A phenylalanine on a β-strand is the only aromatic residue in this binding site on the target, a VOC family protein from Kordiimonadaceae. The site also takes in neighbouring strands, an aspartate-bearing helix and a leucine-rich N-terminal helix. All structures and binding effects described here are computed, not measured.

Target sequence: MNLKIILLALAGLLTTGATQAYGADPMIDSITPVLPVDRIEPSITFFEKIGFKVTTEVPEEDHLGFAIISDGKIDLMYQTRTSIAADTDIEGGSPVLLFVTVPDIDAVAKALGDSFEIVMSRRETFYGATEIGYREPGGHIVTFAEFKAEN

Starting minibinder, 90 residues: GKPITAMQLYNVKMQVIKLLKSISPEERRDVIETADRNFEKVAQKVGEFDLIFELKLTYNEDGTPKEVILYIFDENGKLLMRSDIFDHLQ

A model of the two together, with the target as the first chain:
Amino acid sequence: MNLKIILLALAGLLTTGATQAYGADPMIDSITPVLPVDRIEPSITFFEKIGFKVTTEVPEEDHLGFAIISDGKIDLMYQTRTSIAADTDIEGGSPVLLFVTVPDIDAVAKALGDSFEIVMSRRETFYGATEIGYREPGGHIVTFAEFKAEN
Amino acid sequence: GKPITAMQLYNVKMQVIKLLKSISPEERRDVIETADRNFEKVAQKVGEFDLIFELKLTYNEDGTPKEVILYIFDENGKLLMRSDIFDHLQ
Repeated sequence: MNLKIILLALAGLLTTGATQAYGADPMIDSITPVLPVDRIEPSITFFEKIGFKVTTEVPEEDHLGFAIISDGKIDLMYQTRTSIAADTDIEGGSPVLLFVTVPDIDAVAKALGDSFEIVMSRRETFYGATEIGYREPGGHIVTFAEFKAEN
Repeated sequence: GKPITAMQLYNVKMQVIKLLKSISPEERRDVIETADRNFEKVAQKVGEFDLIFELKLTYNEDGTPKEVILYIFDENGKLLMRSDIFDHLQ
């Protein structure tokens, strides 16, 4: 068995239609956000401070057009608006809000330091969370939330 | 023709991962180590695209595998994608 033989399946020689299964199968296998930005590298810096690393890079000119970042469990994709336009006619301009549950929000805040814009100051909520909201360098909002144990 | 897009490259990468996971862990390790050792560059047509694939290993100080890097190039040798797929293969 060698790599050439394995990759022959990419030509569709070994690819077949899905086999129908009886029973209750999940309708969704996975979801990974694709966050549109003008420049990816500043957003990488934000997430690297809280344990993400770049696992996939697709060059665009002298910078990245697409990247996947991961903390070993959670993946996020970043894509430039130029790269998105090459993929689709989709207009990828609007910021999104990510709600990010964390075990220790003070550790997150310490790791991020004071280099990033806080758009929602630290607060305690009636539903038992401590929250801090940041604008990451690509313009998306990241709200970190630590939930207390149920009383 | 039309250049391959970033999302097309991502999906090609995911198919490569799927194919590598379809064989036993021992066979997969042997394929990857042999490709790395021999500097194998595999040309393969995928849809309308003529792509070149390469797998490289990096190692921890104790000699255990650290990264499995998938490179995808166009037919002229231009780098299209670099991806560490080690965690996907666990």

The binder's first helix lies against target Phe66 and Asp87, its fourth strand pairs with target Thr55 and Glu57, and a largely hydrophobic face holds the target's N-terminal helix. Each trial modifies the best design so far, and replacements carry forward only where stated.

## Trial 1: positions 9, 35, 83 and 88

The binder receives p.Leu9Gly, p.Ala35Ser, p.Ser83Tyr and p.His88Tyr. Its Leu9 grazes target Val58, Ala35 meets target Leu3, Ser83 hydrogen-bonds to target Thr55 and Thr56, and His88 has no steady partner. Predicted affinity falls sharply, and no reliable binding arrangement emerges. Glycine may destabilize the first helix, or tyrosine may crowd the paired strands.

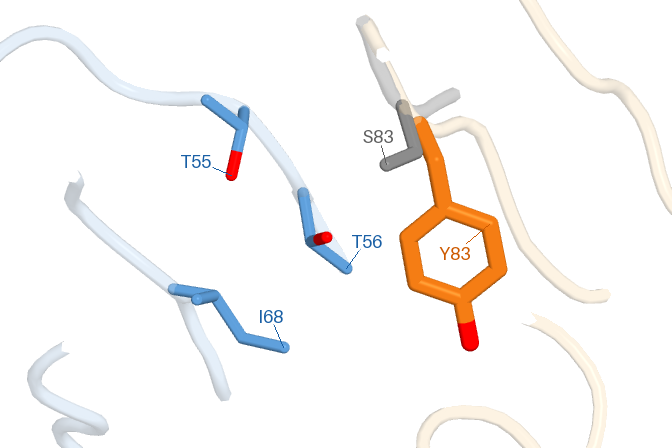
Binder p.Ser83Tyr is shown with the old side chain in gray, the new in orange, and target Thr55, Thr56 and Ile68 in blue. Throughout, dashed lines are the polar contacts of just the one model drawn; only those that persist from model to model count as bonds in the text.

## Trial 2: positions 42 and 81

Here p.Val42Leu alters a contact with target Leu3, Lys4 and Leu7, while p.Met81Ala shortens a side chain lying on target Thr56 and Val58. The modelled interface deteriorates. Leucine keeps the same partners, but alanine only brushes the target strand, making lost packing there a plausible cause.

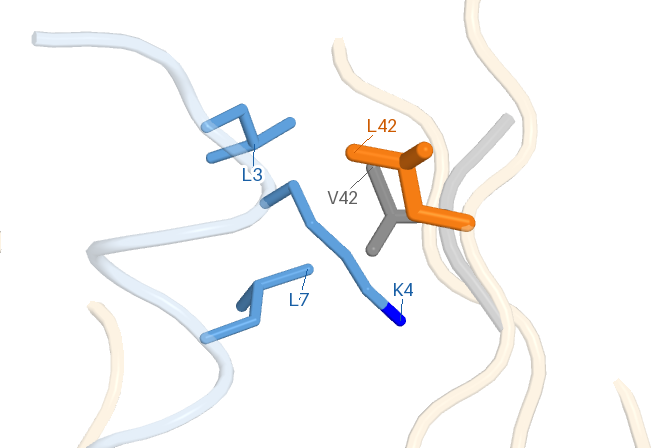
Binder p.Val42Leu appears beside target Leu3, Lys4 and Leu7.

## Trial 3: positions 19 and 42

The replacements are p.Leu19Trp, where leucine touches target Ala9 and Leu10, and p.Val42Ile, against target Leu3, Lys4 and Leu7. Predicted affinity rises, and both carry forward. Tryptophan reaches target Met1, Ile6 and Ala9, isoleucine retains valine's partners, and binder Gln15 picks up target Leu10. Either larger side chain could cover the nonpolar helix more fully.

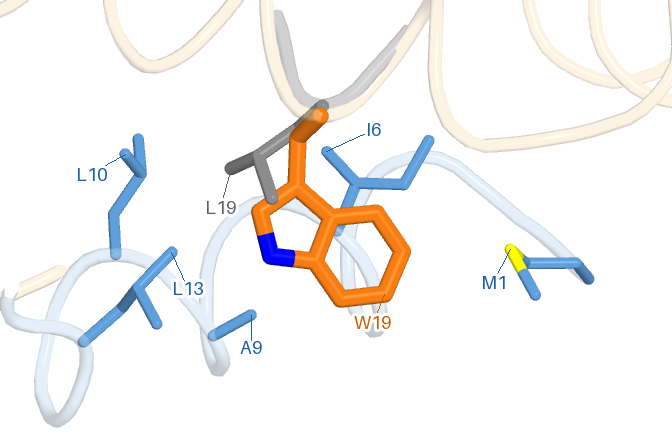
Binder p.Leu19Trp is drawn with target Met1, Ile6, Ala9, Leu10 and Leu13.

## Trial 4: positions 6, 15, 55 and 81

This trial combines p.Ala6Lys, p.Gln15Met, p.Leu55Lys and p.Met81Ile. On the target, the alanine contacts Phe66 and Asp87, the glutamine Leu10, the leucine Leu3, and the methionine Thr56 and Val58. The set is predicted to be damaging.

Binder Lys6 gains a salt bridge to target Asp87 and a hydrogen bond to target Ser83, and the isoleucine preserves methionine's contacts. However, binder Lys55 leaves the interface, Met15 scarcely reaches it, and Thr5 and Met7 lose their hydrogen bonds to target Asp87. These losses may outweigh the new charge pair.

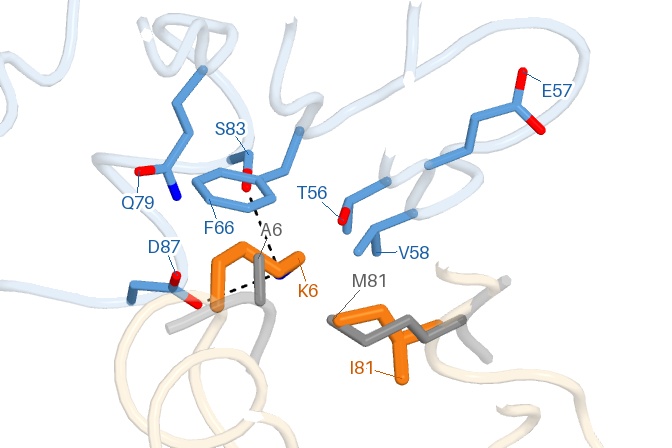
Binder p.Ala6Lys and p.Met81Ile appear with target residues including Thr56, Val58, Phe66, Ser83 and Asp87.

## Trial 5: positions 9 and 20

Two leucines become aromatic through p.Leu9Phe and p.Leu20Tyr. The first skims target Val58, and the second rests on target Ile6. The modelled interface deteriorates severely, leaving the binder's placement uncertain. The rings may be too bulky, though there are no dependable contacts to check.

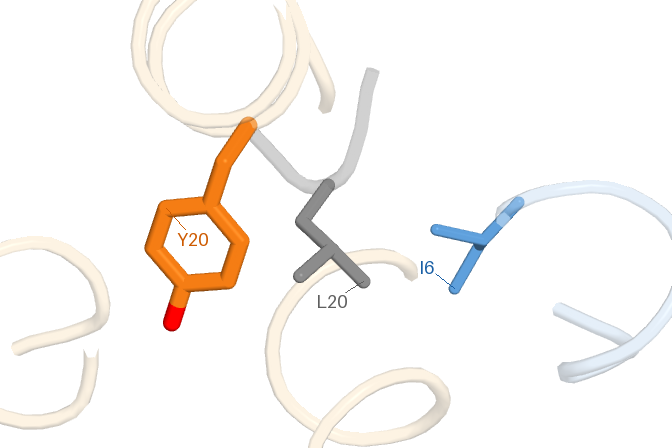
Binder p.Leu20Tyr is shown beside target Ile6.

## Trial 6: positions 5, 18, 19 and 80

The binder takes p.Thr5Tyr, p.Lys18Gln, p.Trp19Met and p.Leu80Val. Its Thr5 hydrogen-bonds to target Asp87 and its Trp19 covers target Met1, Ile6 and Ala9, while the other two make marginal contacts. Predicted affinity drops steeply. The binder shifts, with methionine retaining target Met1 and Ile6 but tyrosine merely grazing target Leu14. Binder Met7 also releases target Asp87, so losing that anchor may explain the decline.

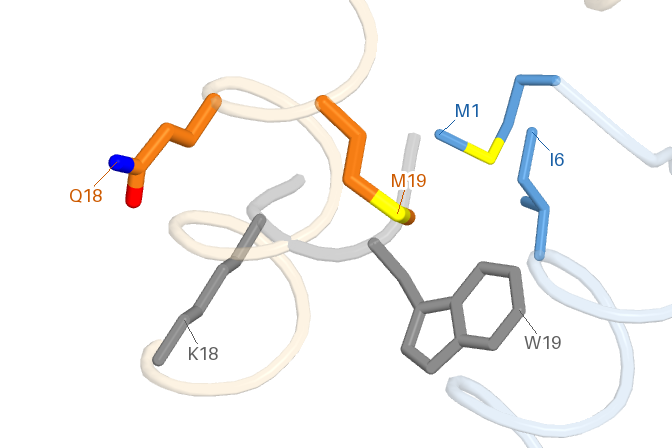
Binder p.Trp19Met and p.Lys18Gln appear with target Met1 and Ile6, the old binder overlaid on the new pose.

## Trial 7: positions 53 and 79

With p.Phe53Tyr and p.Leu79Phe, the changes fall on a ring touching target Leu7 and Leu10 and a leucine just reaching target Pro59. The pair is predicted to be tolerated, without clear gain, and is not kept. Binder Phe79 settles against the proline while Tyr53 loses steady contact, and two hydrogen bonds to target Asp87 disappear. Gains and losses may cancel.

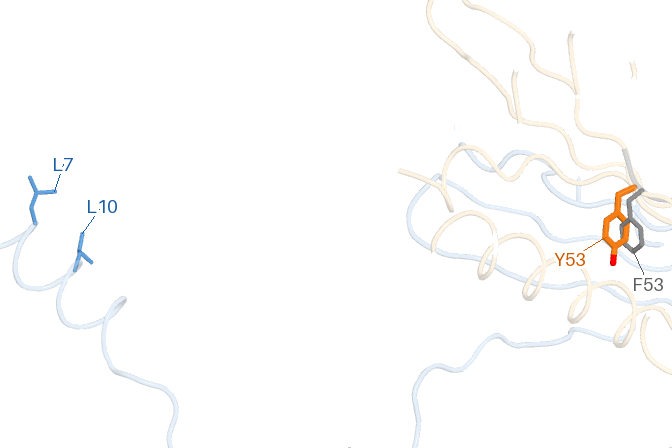
Binder p.Phe53Tyr is drawn with target Leu7 and Leu10.

## Trial 8: positions 13 and 19

Next come p.Lys13Gly, at a hydrogen bond to target Thr56, and p.Trp19Phe, against target Met1, Ile6 and Ala9. Predicted affinity falls. Phenylalanine still meets the target helix at Ile6, Ala9 and Leu13, but glycine makes no lasting contact. The missing bond, or glycine's low helix propensity, could be responsible.

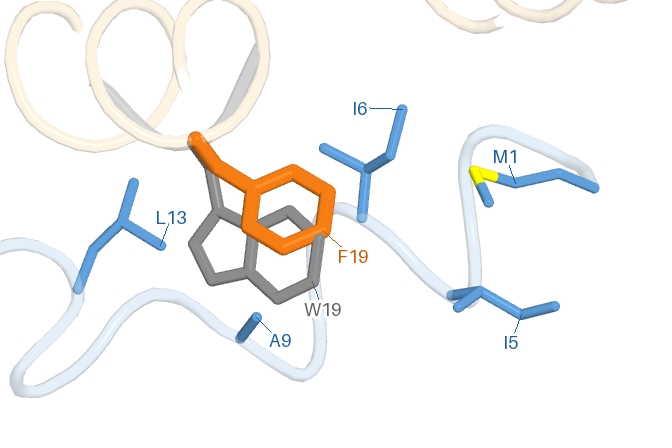
Binder p.Trp19Phe appears with target Met1, Ile5, Ile6, Ala9 and Leu13.

## Trial 9: positions 80 and 81

On the binder's fourth strand, p.Leu80Arg replaces a residue skimming target Glu57, Val58 and Pro59, and p.Met81Trp one lying on target Thr56 and Val58. Together they are predicted to be highly damaging. No credible complex results, perhaps because a rigid indole cannot fit where flexible methionine does.

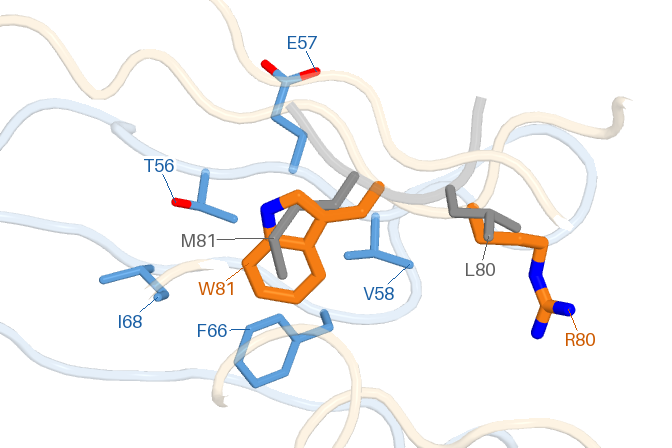
Binder p.Met81Trp and p.Leu80Arg are shown with target Thr56, Glu57, Val58, Phe66 and Ile68.

## Trial 10: positions 9 and 10

The first helix receives p.Leu9Tyr and p.Tyr10Ala. The original leucine brushes target Val58, and the original tyrosine sits against target Phe66, Ile68 and Met77. A large fall in predicted affinity follows, with no well-defined docking. Removing the ring probably uncovers this hydrophobic patch, although added bulk next door may contribute.

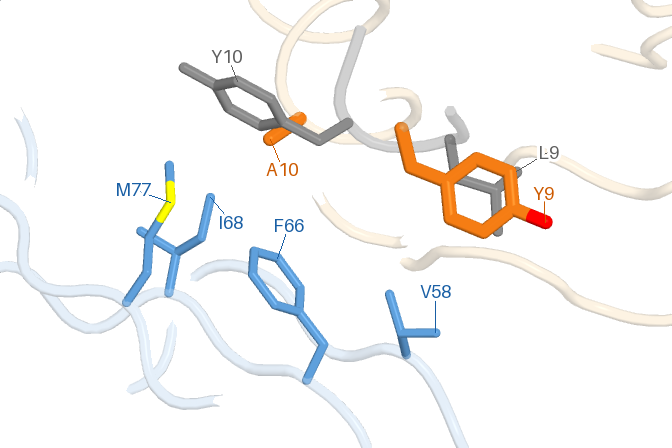
Binder p.Tyr10Ala and p.Leu9Tyr appear with target Val58, Phe66, Ile68 and Met77.

## Trial 11: positions 13, 35, 82 and 83

This trial joins p.Lys13Tyr, p.Ala35Phe, p.Arg82Gln and p.Ser83Asn. Binder Lys13 and Ser83 hydrogen-bond to target Thr56, Ala35 grazes target Leu3, and the Arg82 backbone pairs with target Glu57. The modelled interface deteriorates greatly, and the binder cannot be placed reliably. Disturbing both hydrogen-bond partners of the threonine is one possible cause.

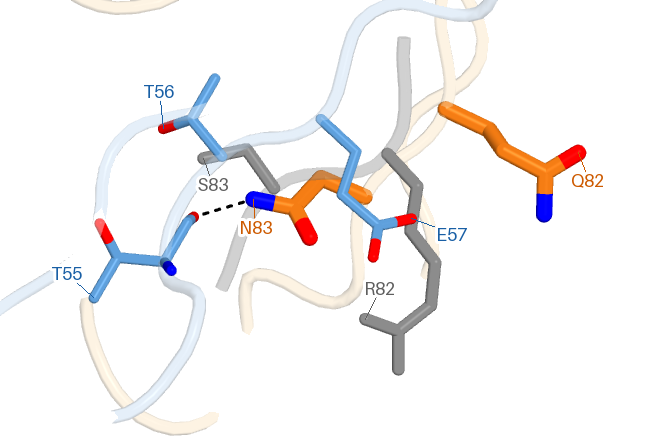
Binder p.Ser83Asn and p.Arg82Gln are drawn with target Thr55, Thr56 and Glu57.

## Trial 12: positions 81 and 83

Both p.Met81His and p.Ser83Thr alter neighbours of target Thr56: the serine hydrogen-bonds to it, and the methionine covers it along with target Val58. Predicted affinity falls heavily, and no trustworthy arrangement is found. Polar histidine may be a poor substitute for methionine, but neither replacement is tested alone.

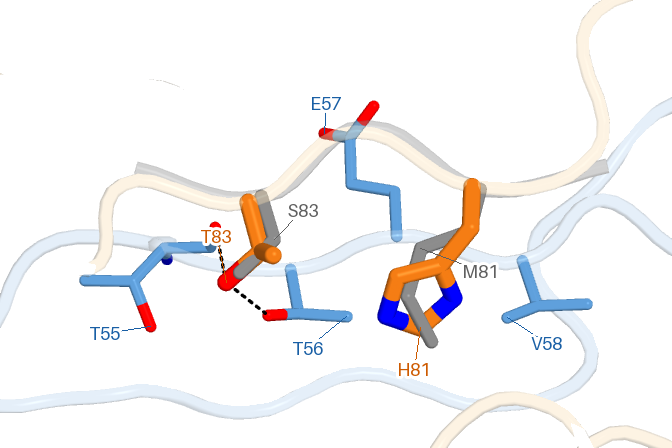
Binder p.Met81His and p.Ser83Thr appear beside target Thr55 through Val58.

## Trial 13: positions 5 and 44

The replacements are p.Thr5Met, at a hydrogen bond to target Asp87, and p.Gln44Ile, against target Leu7 and Leu8. They are predicted to be damaging. Isoleucine keeps both leucines, whereas methionine touches the aspartate without bonding, and binder Met7 loses hold of it too. Threonine's hydroxyl may help secure this end of the interface.

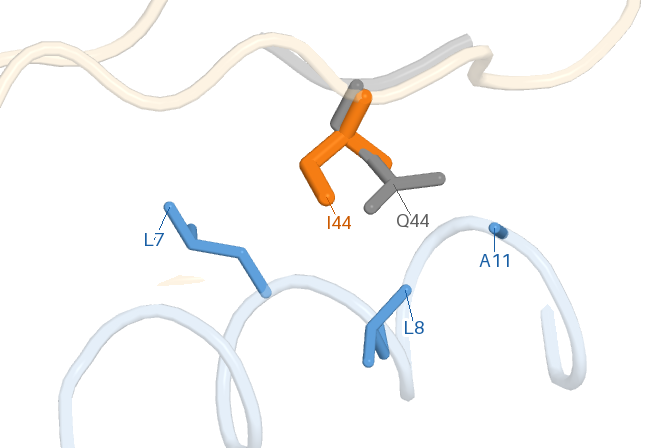
Binder p.Gln44Ile is shown with target Leu7, Leu8 and Ala11.

## Trial 14: positions 9 and 42

Two conservative replacements follow: p.Leu9Val, at the fringe of target Val58, and p.Ile42Leu, against target Leu3, Lys4 and Leu7. The modelled interface deteriorates. Both positions keep their partners, but binder Gln15, Leu20 and Phe53 each lose a contact with the N-terminal helix. Side-chain shape may therefore affect neighbouring packing.

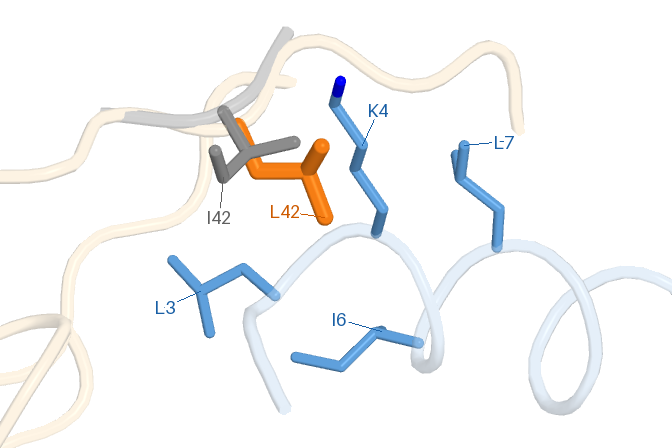
Binder p.Ile42Leu appears with target Leu3, Lys4, Ile6 and Leu7.

## Trial 15: positions 20, 27, 42 and 44

The binder takes p.Leu20Thr, p.Glu27Arg, p.Ile42Trp and p.Gln44Trp. On the target, the leucine touches Ile6, the glutamate nothing consistently, the isoleucine Leu3, Lys4 and Leu7, and the glutamine Leu7 and Leu8. The combination is predicted to be advantageous, and all four carry forward.

Binder Trp42 keeps the same partners, Arg27 brushes target Met1 and Ile6, and the binder's Thr20 and Trp44 lack steady contacts. These local changes do not explain the gain. New packing elsewhere, of binder Thr5 on target Ala86 and binder Leu9 on target Val58, may contribute.

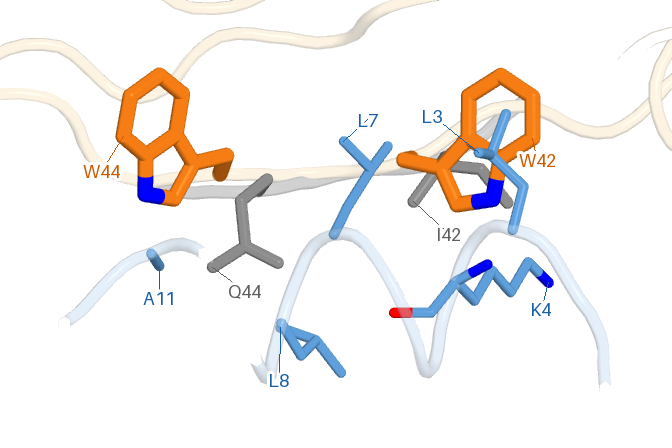
Binder p.Ile42Trp and p.Gln44Trp are drawn with target Leu3, Lys4, Leu7, Leu8 and Ala11.

## Trial 16: positions 19 and 27

Two starting residues return through p.Trp19Leu and p.Arg27Glu. In the best design so far, the tryptophan rests on target Leu7 and the arginine skims target Met1 and Ile6. Predicted affinity falls. Leucine regains target Ala9 and Leu10, while glutamate has no stable partner. The charge reversal may matter, but its effect is not isolated.

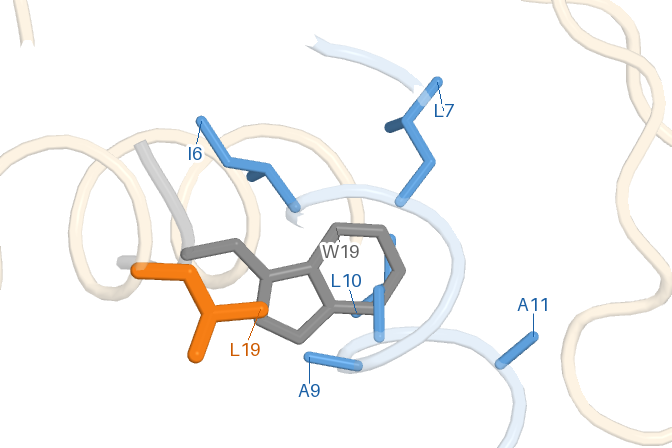
Binder p.Trp19Leu appears with target Ile6, Leu7, Ala9, Leu10 and Ala11.

## Trial 17: positions 19 and 83

Here p.Trp19Ala removes a ring touching target Leu7, and p.Ser83Thr adds a methyl group to a residue hydrogen-bonded to target Thr56 and the Thr55 backbone. The modelled interface improves, and both are kept. Alanine meets target Leu10, threonine retains the bond and packing with target Thr56, and binder Glu40 reaches target Asn2. A small side chain may let the target helix settle against the remodelled face. The result also hints that histidine is the greater problem in trial 12.

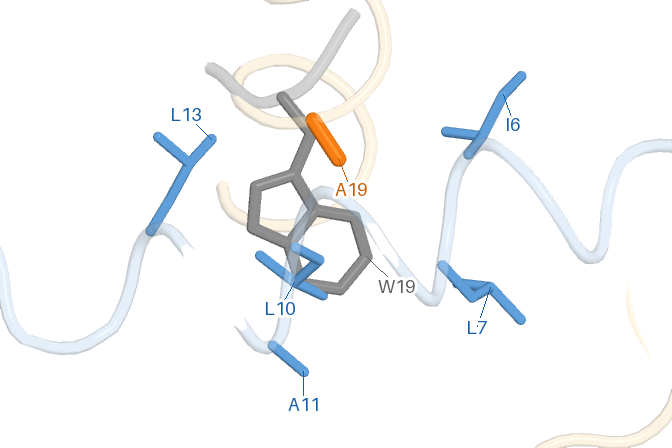
Binder p.Trp19Ala is shown with target Ile6, Leu7, Leu10, Ala11 and Leu13.

## The resulting design

Trial 17 gives the best design overall, with a confidently modelled interface that is much improved over the start. Its net replacements are p.Leu19Ala, p.Leu20Thr, p.Glu27Arg, p.Val42Trp, p.Gln44Trp and p.Ser83Thr.

Final sequence: GKPITAMQLYNVKMQVIKATKSISPERRRDVIETADRNFEKWAWKVGEFDLIFELKLTYNEDGTPKEVILYIFDENGKLLMRTDIFDHLQ

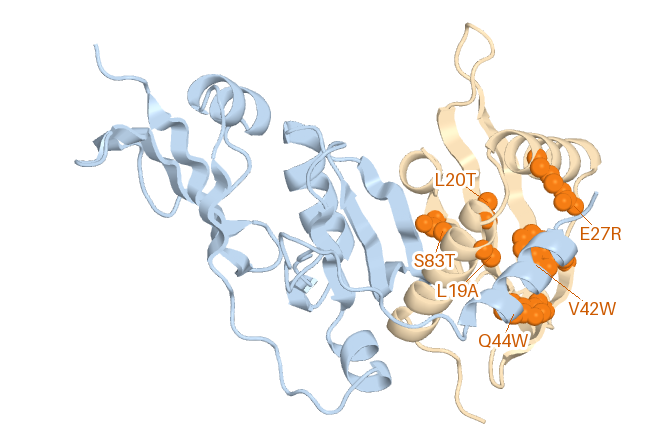
The final complex shows the target in pale blue, the binder in pale orange, and side chains differing from the start as orange spheres.

## What this target wants

Because every trial combines replacements, individual preferences remain inferences. Along the target's strands, the predictions favor backbone pairing through binder positions 82 and 84, flexible nonpolar Met81, and hydrogen bonds to target Thr56 from binder Lys13 and a small hydroxyl side chain at 83. They also favor keeping binder Tyr10 over target Ile68 and Met77, and binder Thr5, Ala6 and Met7 around target Phe66 and Asp87.

Against the N-terminal helix, the favored combination has binder Trp42 on target Leu3 and binder Trp44 ultimately on target Leu7 and Leu10, accompanied by the binder's Ala19, Thr20 and Arg27. Position 19 follows no simple size rule, since both tryptophan and alanine appear in improved designs.

The predictions disfavor designs with glycine in the first helix, leucine at binder position 42 or substitutes for binder Met81, as well as those that give up hydrogen bonds to target Asp87 in return for a salt bridge.